The binder, a nanobody, covered several strands and neighbouring loops on a DUF7480 domain-containing protein from Yersiniaceae, a surface mixing hydrophobic, polar and charged side chains. All structures and binding outcomes here were computed, and none was measured.

Target sequence: MASNSGEGVCFHVPDSKNYQPSLIAINPRDTPPQRLSVVDAPDLTINNGMLCIPPGFYSFPSAGQFIVRYILTSPTDSESPRSVVAGIELSDGQIKNIPLSDAEITR

Starting binder: QLQLVESGGGLVQAGGSMRLSCAASGSGDFNFVGWHRQAPGKQRELVAAIVDGYIYGDDSVKGRFTISRDNTKNTVYLQMNSLKVEDTAVYYCARYNFGSDRGDSYWGQGTQVTVSS

Modelled complex:
């Protein structure tokens, strides 16, 4: 679940333990595959069960729909990777989760 | 339970080449796959990935390693060229199953790559 705060756009990570993001992709919803932007080893951390994207990392516009994907790995254990896709909509300083089609989730 | 089986590792001389393979034990898409590696005493790191049509390669291996897949065999490969001693690690295949909270993403068992000088 995504929220907007002073730390930027934040995603709740249940049972986060020592997982950290190894990859994040933040793109407008209609971005074609050839134009996707992906960041490996992003300079982001999970704190208090929240993965926050500060404005200096990615500057979200005031309005629009986005697909955010991230891969979490544990640095101290061989636990399975966690892979999350979220759809979000920004509108008038508010953020909502939006449903994605099956094609958008599994593409 | 989905199982991933890596193969192709072993001992190789610096400057040499090696191809790793990762096969899934059941049916499934390889749309989101990657190779990670873990050297002794270090954290597991992403080496190369295919995510939603994007092919990523870490800067340290860019131009030397190539990820590819064969959908007819449900197999993903890592072609490693110009190997260096610092590439020595256990290499893990991963299949990422993206979901809203947690997907059924899996590591393989790992295959050792040792690069000697």
């Amino acid at each position: 679940m995504a929220s907007n705060s002073g730390e930027g756009v934040c995603f709740h990570v249940p049972d986060s333990k020592n997982y950290q993001p190894s990859l994040i992709a933040i793109n407008p919803r209609d971005t074609p595959p050839q134009r996707l932007s992906v960041v490996d080893a992003p300079d982001l951390t999970i704190n208090n069960g929240m993965l926050c994207i500060p404005p200096g990392f990615y500057s979200f516009p005031s309005a629009g729909q986005f697909i955010v994907r991230y891969i979490l790995t544990s640095p101290t254990d061989s636990e399975s990777p966690r892979s999350v896709v979220a759809g979000i909509e920004l509108s008038d300083g508010q953020i909502k989760n939006i449903p994605l089609s099956d094609a958008e989730i599994t593409r | 339970q989905l199982q991933l089986v890596e193969s192709g590792g072993g001992l190789v001389q610096a400057g040499g080449s090696m191809r790793l393979s990762c096969a899934a034990s059941g049916s499934g898409d390889f749309n989101f796959v990657g190779w990670h590696r873990q050297a002794p005493g270090k954290q597991r790191e992403l080496v190369a990935a295919i995510v939603d049509g994007y092919i990523y390669g870490d800067d340290s291996v860019k131009g030397r390693f190539t990820i590819s897949r064969d959908n007819t065999k449900n197999t993903v490969y890592l072609q490693m060229n110009s190997l260096k001693v610092e590439d020595t690690a256990v290499y893990y295949c991963a299949r990422y199953n993206f979901g809203s909270d947690r997907g059924d993403s899996y590591w393989g068992q790992g295959t050792q790559v040792t690069v000697s000088s």

Residues were numbered sequentially along each chain, not by an antibody scheme. Each design was compared with the best so far, called the working design.

## Design 1

Two binder mutations came first: tyrosine 56 to valine in CDR2 and serine 100 to threonine in CDR3. Tyr56 had packed against and hydrogen-bonded to target Asp40, while Ser100 had grazed Val84 and Val85. The predicted effect was positive, and this became the working design. Val56 lay against target Val38 and Asp40, and Thr100 reached Ile105. Binder Leu46 and Tyr54 gained contacts with target Asp40 and Leu36, respectively, while binder Asn31 lost its hydrogen bond to Thr106. Added hydrophobic packing may have helped, though neither mutation was isolated.

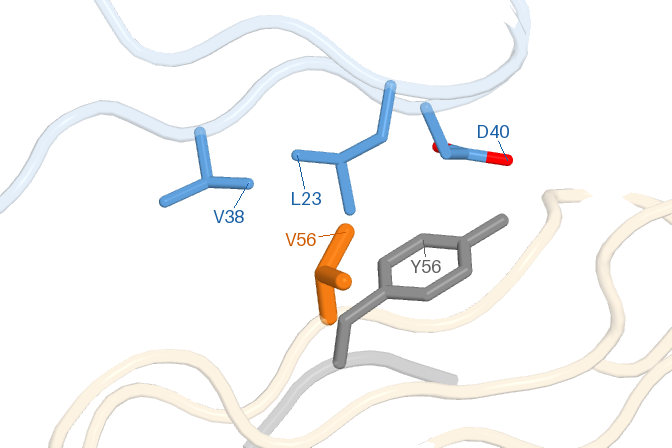
Tyrosine 56 (gray) to valine (orange), with target Leu23, Val38 and Asp40 in blue. Throughout, dashed lines are the polar contacts of just the one model drawn; the text follows the consensus of the predictions, so the two can differ.

## Design 2

The mutation was asparagine 97 to serine, at a CDR3 position that had only brushed target Ser83. Predicted binding was essentially unchanged, and Asn97 stayed. Serine made the same marginal contact, suggesting that neither side chain contributed much to the interface.

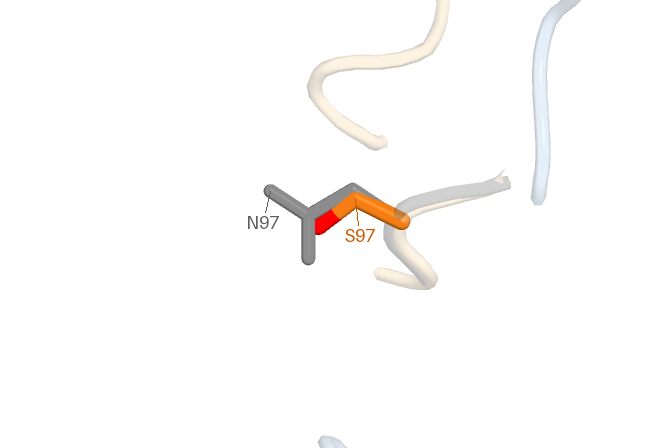
Asparagine 97 to serine, with no target residue near enough to draw.

## Design 3

Mutating phenylalanine 98 to asparagine replaced a CDR3 ring that had rested against target Arg69, Ile71, Ser83, Val84 and Val85. This was expected to reduce affinity and was not kept. Asn98 held no stable contact, and the binder docked differently. A small polar amide probably could not cover this largely nonpolar patch as the ring had.

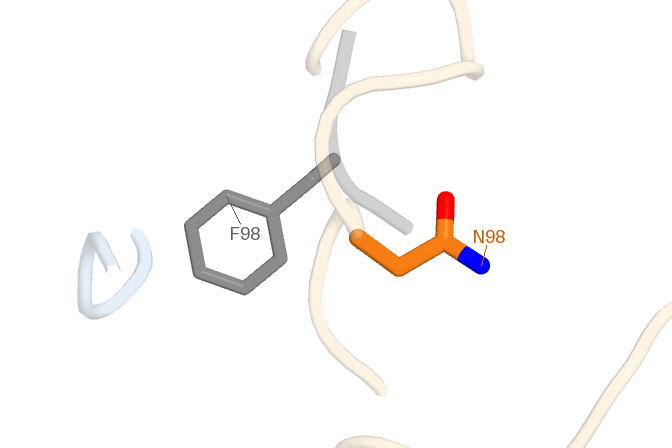
Phenylalanine 98 to asparagine, with the earlier binder superimposed on the new pose.

## Design 4

This design changed aspartate 101 to glycine in CDR3. Although salt-bridged to target Arg82 at the start, Asp101 only skimmed Val84 in the working design. The model rated the variant more likely to bind, and it was carried forward. Gly101 still skimmed Val84, but binder Arg102 exchanged packing against target Arg82 for a backbone hydrogen bond, and binder Ser105 paired its backbone with that of target Pro81. Glycine's flexibility may have let the loop settle along the target.

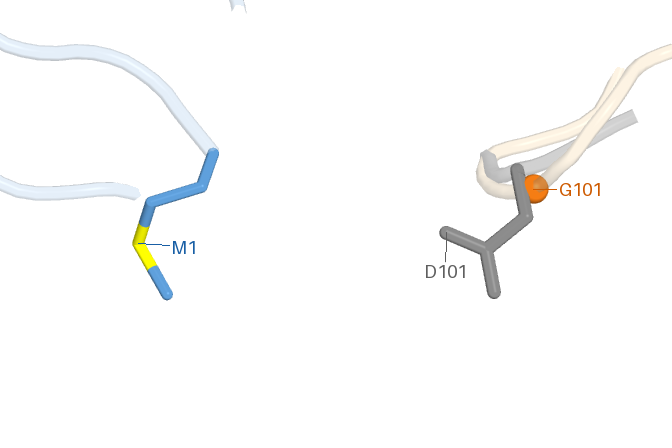
Aspartate 101 to glycine, with target Met1.

## Design 5

Phenylalanine 32 to tryptophan in CDR1 was paired with valine 51 to leucine in CDR2. Phe32 had contacted target Arg69 and Thr106, and Val51 had touched Leu23. The pair had a negative predicted effect and was dropped. Trp32 met target Arg69 and Arg107 and hydrogen-bonded to the Thr106 backbone, while Leu51 added Val38. Binder Asp52 lost target Leu36. The extra bulk may have disturbed the fit.

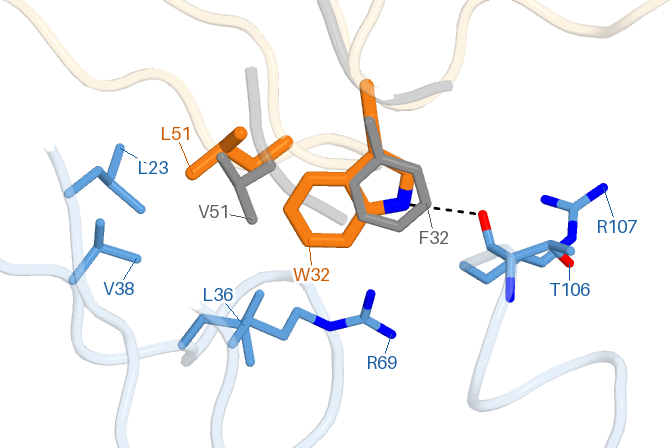
Phenylalanine 32 to tryptophan and valine 51 to leucine, with target Leu23, Val38, Arg69, Thr106 and Arg107.

## Design 6

The mutations were valine 56 to tyrosine and phenylalanine 98 to methionine. Val56 had touched target Val38 and Asp40, and Phe98 the strand patch around Ile71 and Val85. By the model, the result was far less likely to bind, so the working design stood. No reliable binding arrangement emerged, leaving no contacts to explain the loss.

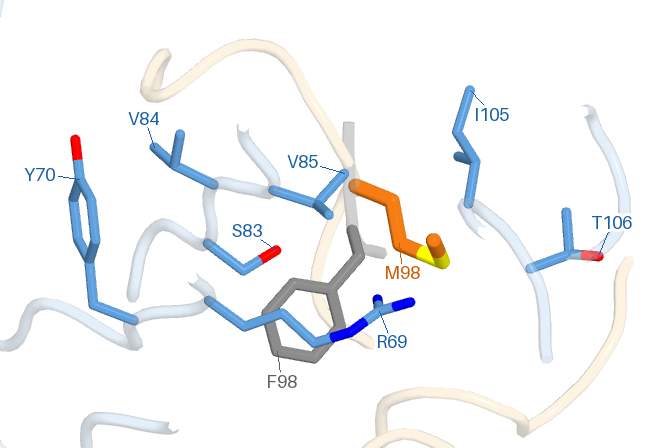
Phenylalanine 98 to methionine, with target residues including Arg69, Ser83, Val84 and Val85.

## Design 7

Aspartate 52 to methionine in CDR2 accompanied phenylalanine 98 to aspartate. Asp52 had leaned on target Leu36, and Phe98 on its strand patch. The predicted effect was strongly negative, and neither was retained. In an altered pose, Met52 touched target Arg69 and Thr106, while Asp98 found no lasting partner. Burying a charge in place of the ring was probably unfavorable, though Met52 may also have contributed.

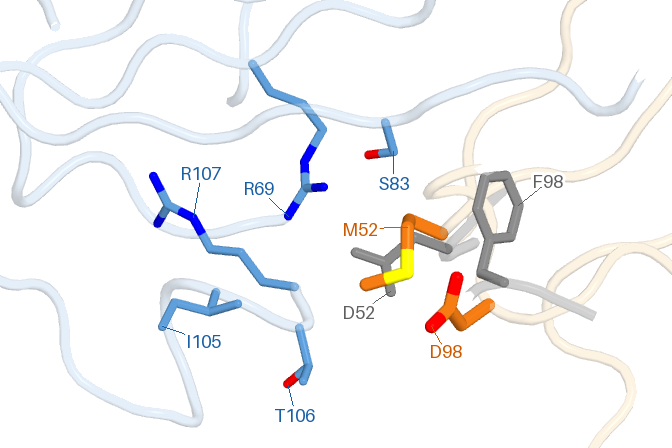
Phenylalanine 98 to aspartate and aspartate 52 to methionine, overlaid in the new pose near target Arg69, Ser83 and Thr106.

## Design 8

CDR3 received glycine 103 to alanine and aspartate 104 to methionine. Gly103 had shared a backbone hydrogen bond with target Ser83, and Asp104 had lightly touched Pro81 and Arg82. Expected to reduce affinity sharply, the pair was discarded. Neither new residue stayed in contact, and binder Arg102 lost its backbone bond to target Arg82. The loop may have needed glycine's freedom to align with the strand, but that mutation was not isolated.

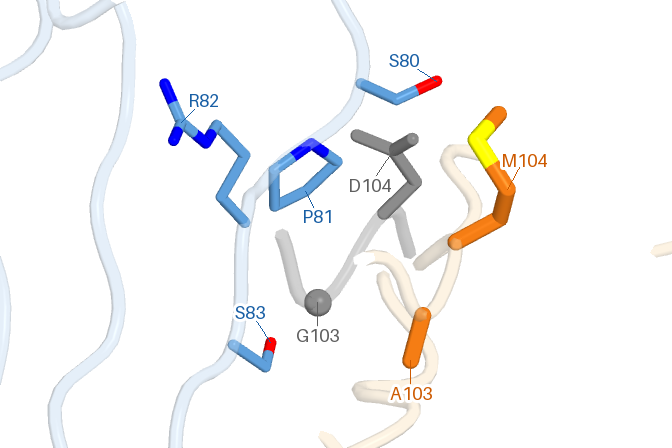
Glycine 103 to alanine and aspartate 104 to methionine, beside target Ser80 through Ser83.

## Design 9

Phenylalanine 98 to asparagine was combined with glycine 103 to alanine. The old residues had supplied the ring on the target's strand patch and a backbone bond to its Ser83. Binding became much less likely in the model, and the working design remained. The pose changed, with both new residues disengaged. The drop exceeded that for Asn98 alone, suggesting that Ala103 carried its own cost.

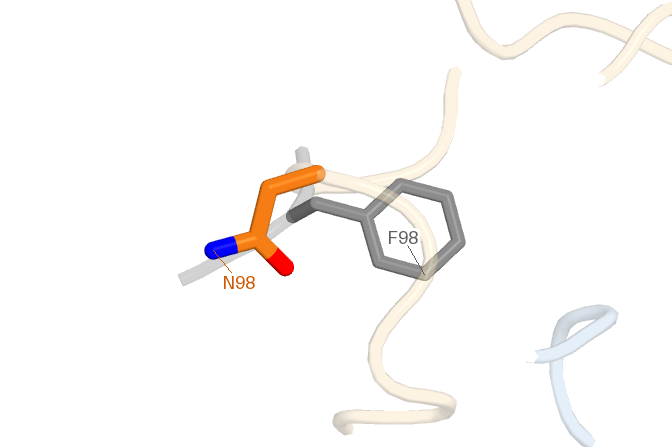
Phenylalanine 98 to asparagine, with the previous binder aligned to the new pose.

## Design 10

This design carried phenylalanine 98 to tyrosine and serine 105 to leucine, both in CDR3. Phe98 had covered the strand patch, while Ser105 had packed against target Pro81 and hydrogen-bonded to its backbone and to Ser83. A large negative effect was predicted, and both were set aside. In the repositioned binder, Tyr98 touched only target Ser83, and Leu105 only Ser80. Adding a hydroxyl to the ring, removing one from position 105, or both could have unseated the loop.

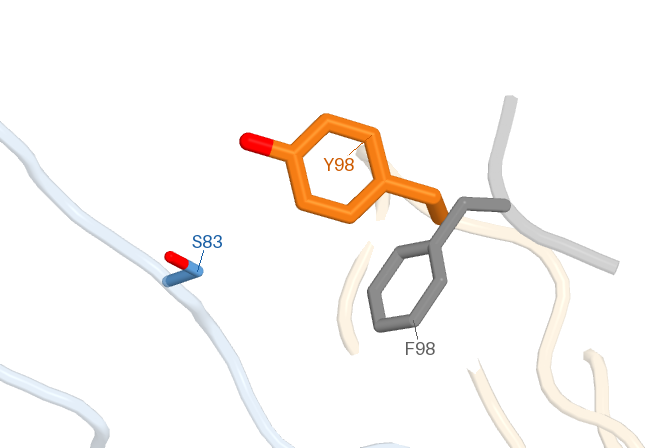
Phenylalanine 98 to tyrosine, overlaid in the new pose beside target Ser83.

## Design 11

Phenylalanine 32 to aspartate came with threonine 100 to serine. Phe32 had lain against target Arg69 and Thr106, and Thr100 against Ile105. The combination was expected to reduce affinity and was not adopted. Neither replacement held a contact. Binder Asp52 gained a salt bridge to target Arg69, but the backbone bonds from binder Gly99 to Ser83 and Val85, and from binder Arg102 to Arg82, disappeared. Losing nonpolar packing may have loosened CDR3.

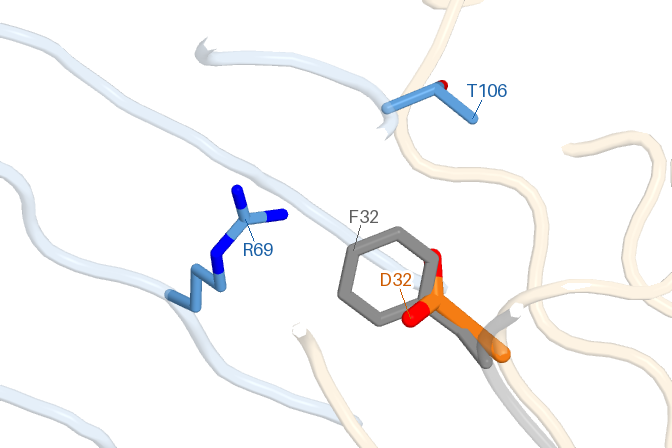
Phenylalanine 32 to aspartate, with target Arg69 and Thr106.

## Design 12

Here the mutations were phenylalanine 32 to tyrosine and valine 56 to tyrosine. Phe32 had met target Arg69 and Thr106, and Val56 had met Val38 and Asp40. The model judged this design far less likely to bind, and it was dropped. Tyr32 added hydrogen bonds to target Arg69 and the Arg107 backbone, and Tyr56 bonded to Asp40. However, position 56 lost target Val38, and binder Val51 lost Leu23. The new polar bonds apparently did not repay the lost hydrophobic fit.

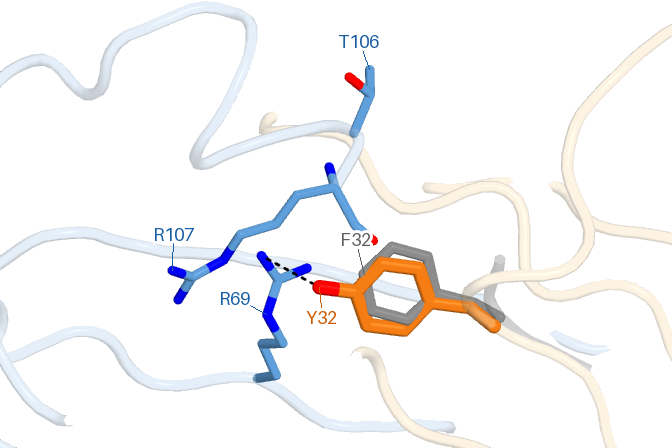
Phenylalanine 32 to tyrosine, with target Arg69, Thr106 and Arg107.

## Design 13

Phenylalanine 32 to tryptophan was tried alone, enlarging the ring that had touched target Arg69 and Thr106. Its predicted effect was negative, so Phe32 stayed. Trp32 retained only Arg69, and binder Val51 and Val56 lost target Leu23 and Asp40, respectively. The larger ring may have displaced neighbouring CDR2.

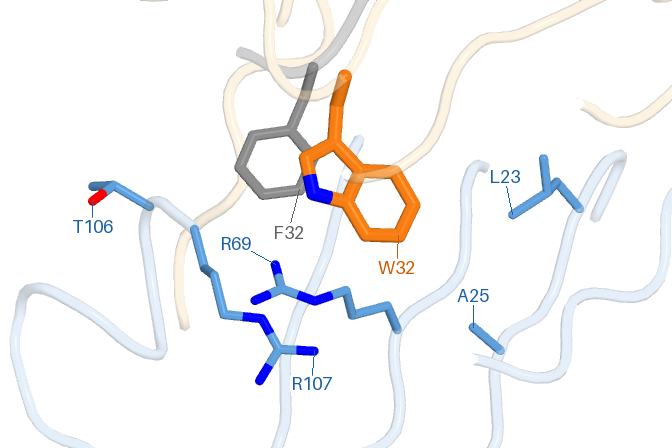
Phenylalanine 32 to tryptophan, with target Leu23, Ala25, Arg69, Thr106 and Arg107.

## Design 14

Phenylalanine 98 to valine was joined by arginine 102 to glutamine in CDR3. Phe98 had occupied the strand patch. Arg102 had formed a salt bridge with target Asp15 and a backbone bond to the like-charged Arg82. The mutations were expected to reduce affinity greatly and were not kept. The binder sat differently, with Val98 touching only target Ser83 and Gln102 disengaged. Both the smaller side chain and the missing charge could have mattered.

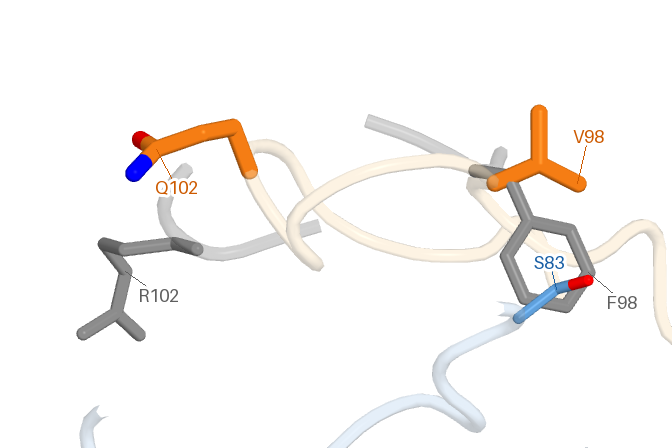
Phenylalanine 98 to valine and arginine 102 to glutamine, overlaid in the new pose with target Ser83.

## Design 15

The CDR3 mutations were threonine 100 to phenylalanine and tyrosine 106 to phenylalanine. Thr100 had contacted target Ile105, and Tyr106 had grazed Pro81. With a strongly negative predicted effect, the pair was left behind. Phe100 made no stable contact, and Phe106 merely brushed target Ser80 and Pro81. Binder Arg44 reached target Asp77, but Gly99 lost both backbone bonds and Arg102 its salt bridge. A ring at position 100 may have been too bulky for the loop to lie flat.

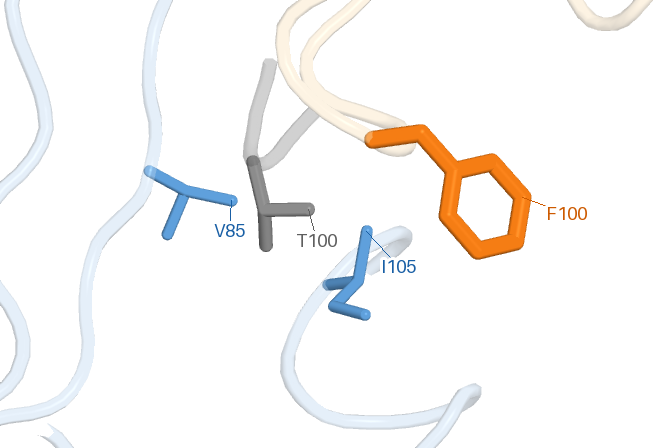
Threonine 100 to phenylalanine, with target Val85 and Ile105.

## Design 16

In CDR1, glycine 28 to isoleucine altered a position with no persistent target contact. The mutation was expected to enhance affinity and entered the working design. Ile28 did not engage the target either, and binder Val56 lost its contact with target Asp40. The contacts did not explain the gain.

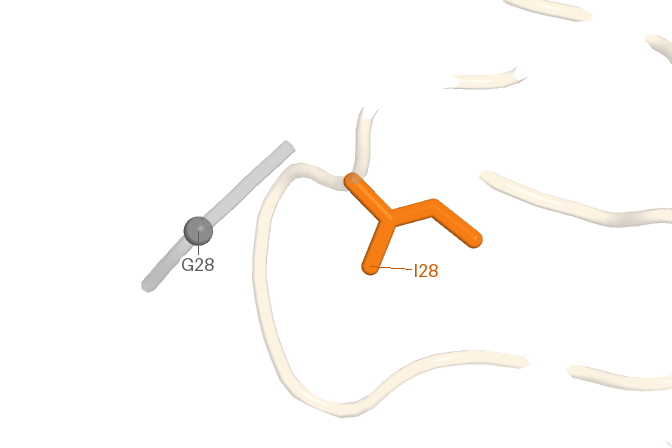
Glycine 28 to isoleucine, with the earlier binder superimposed on the new pose.

## Design 17

Valine 51 to tyrosine enlarged the CDR2 side chain that had rested on target Leu23. This made binding far less likely by the model, and Val51 was retained. Tyr51 touched target Leu23, Ala25, Leu36, Val38 and Arg69, hydrogen-bonding to the last. Meanwhile, binder Phe32 lost Arg69 and Thr106, and Phe98 lost Val85. The tyrosine probably gained its contacts by crowding those rings out of position.

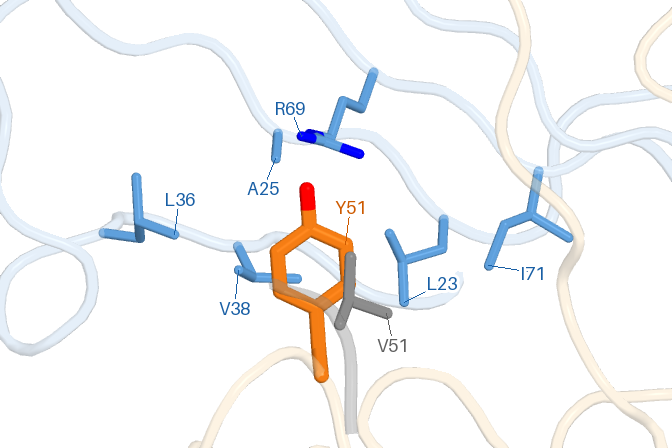
Valine 51 to tyrosine, with target Leu23, Ala25, Leu36, Val38, Arg69 and Ile71.

## The final design

Design 16 was the best overall, combining tyrosine 56 to valine, serine 100 to threonine, aspartate 101 to glycine and glycine 28 to isoleucine. The model rated it far more likely to bind than the start and predicted its interface with confidence.

Final binder: QLQLVESGGGLVQAGGSMRLSCAASGSIDFNFVGWHRQAPGKQRELVAAIVDGYIVGDDSVKGRFTISRDNTKNTVYLQMNSLKVEDTAVYYCARYNFGTGRGDSYWGQGTQVTVSS

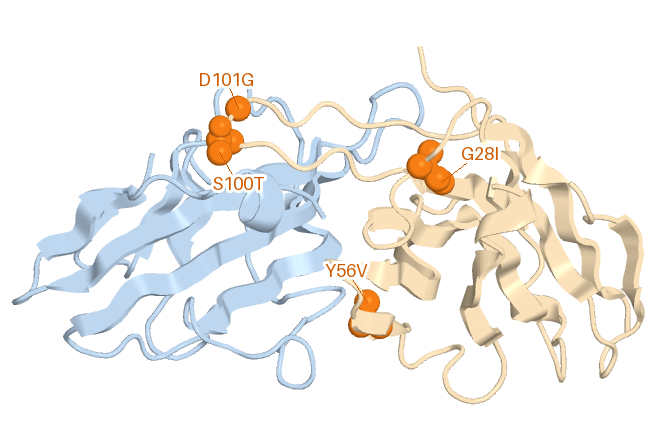
The final complex, with the target pale blue, the binder pale orange and the mutated side chains as orange spheres.

## What the predictions favored

The predictions favored phenylalanine at binder position 98, spanning target Arg69, Ile71 and Ser83 through Val85. Every design replacing it fared worse, although only asparagine was tested alone. Around it, CDR3 hydrogen-bonded along target Pro81 through Val85 using Gly99, Arg102, Gly103 and Ser105. The preferred loop had glycines at 101 and 103, a compact threonine at 100 against target Ile105, a small hydroxyl side chain at 105 and a positive charge at 102 facing target Asp15.

Elsewhere, the model preferred phenylalanine at binder position 32 against target Arg69 and Thr106, and small hydrophobic valines at 51 and 56 against Leu23 and Val38. Isoleucine at 28 was favored for no evident reason. The changes to avoid were larger aromatics at 32, 51 or 56, loss of the ring at 32 or 98, and mutations that disturbed CDR3 backbone pairing. Extra contacts at one position tended not to improve predicted binding when they cost neighbouring residues their fit.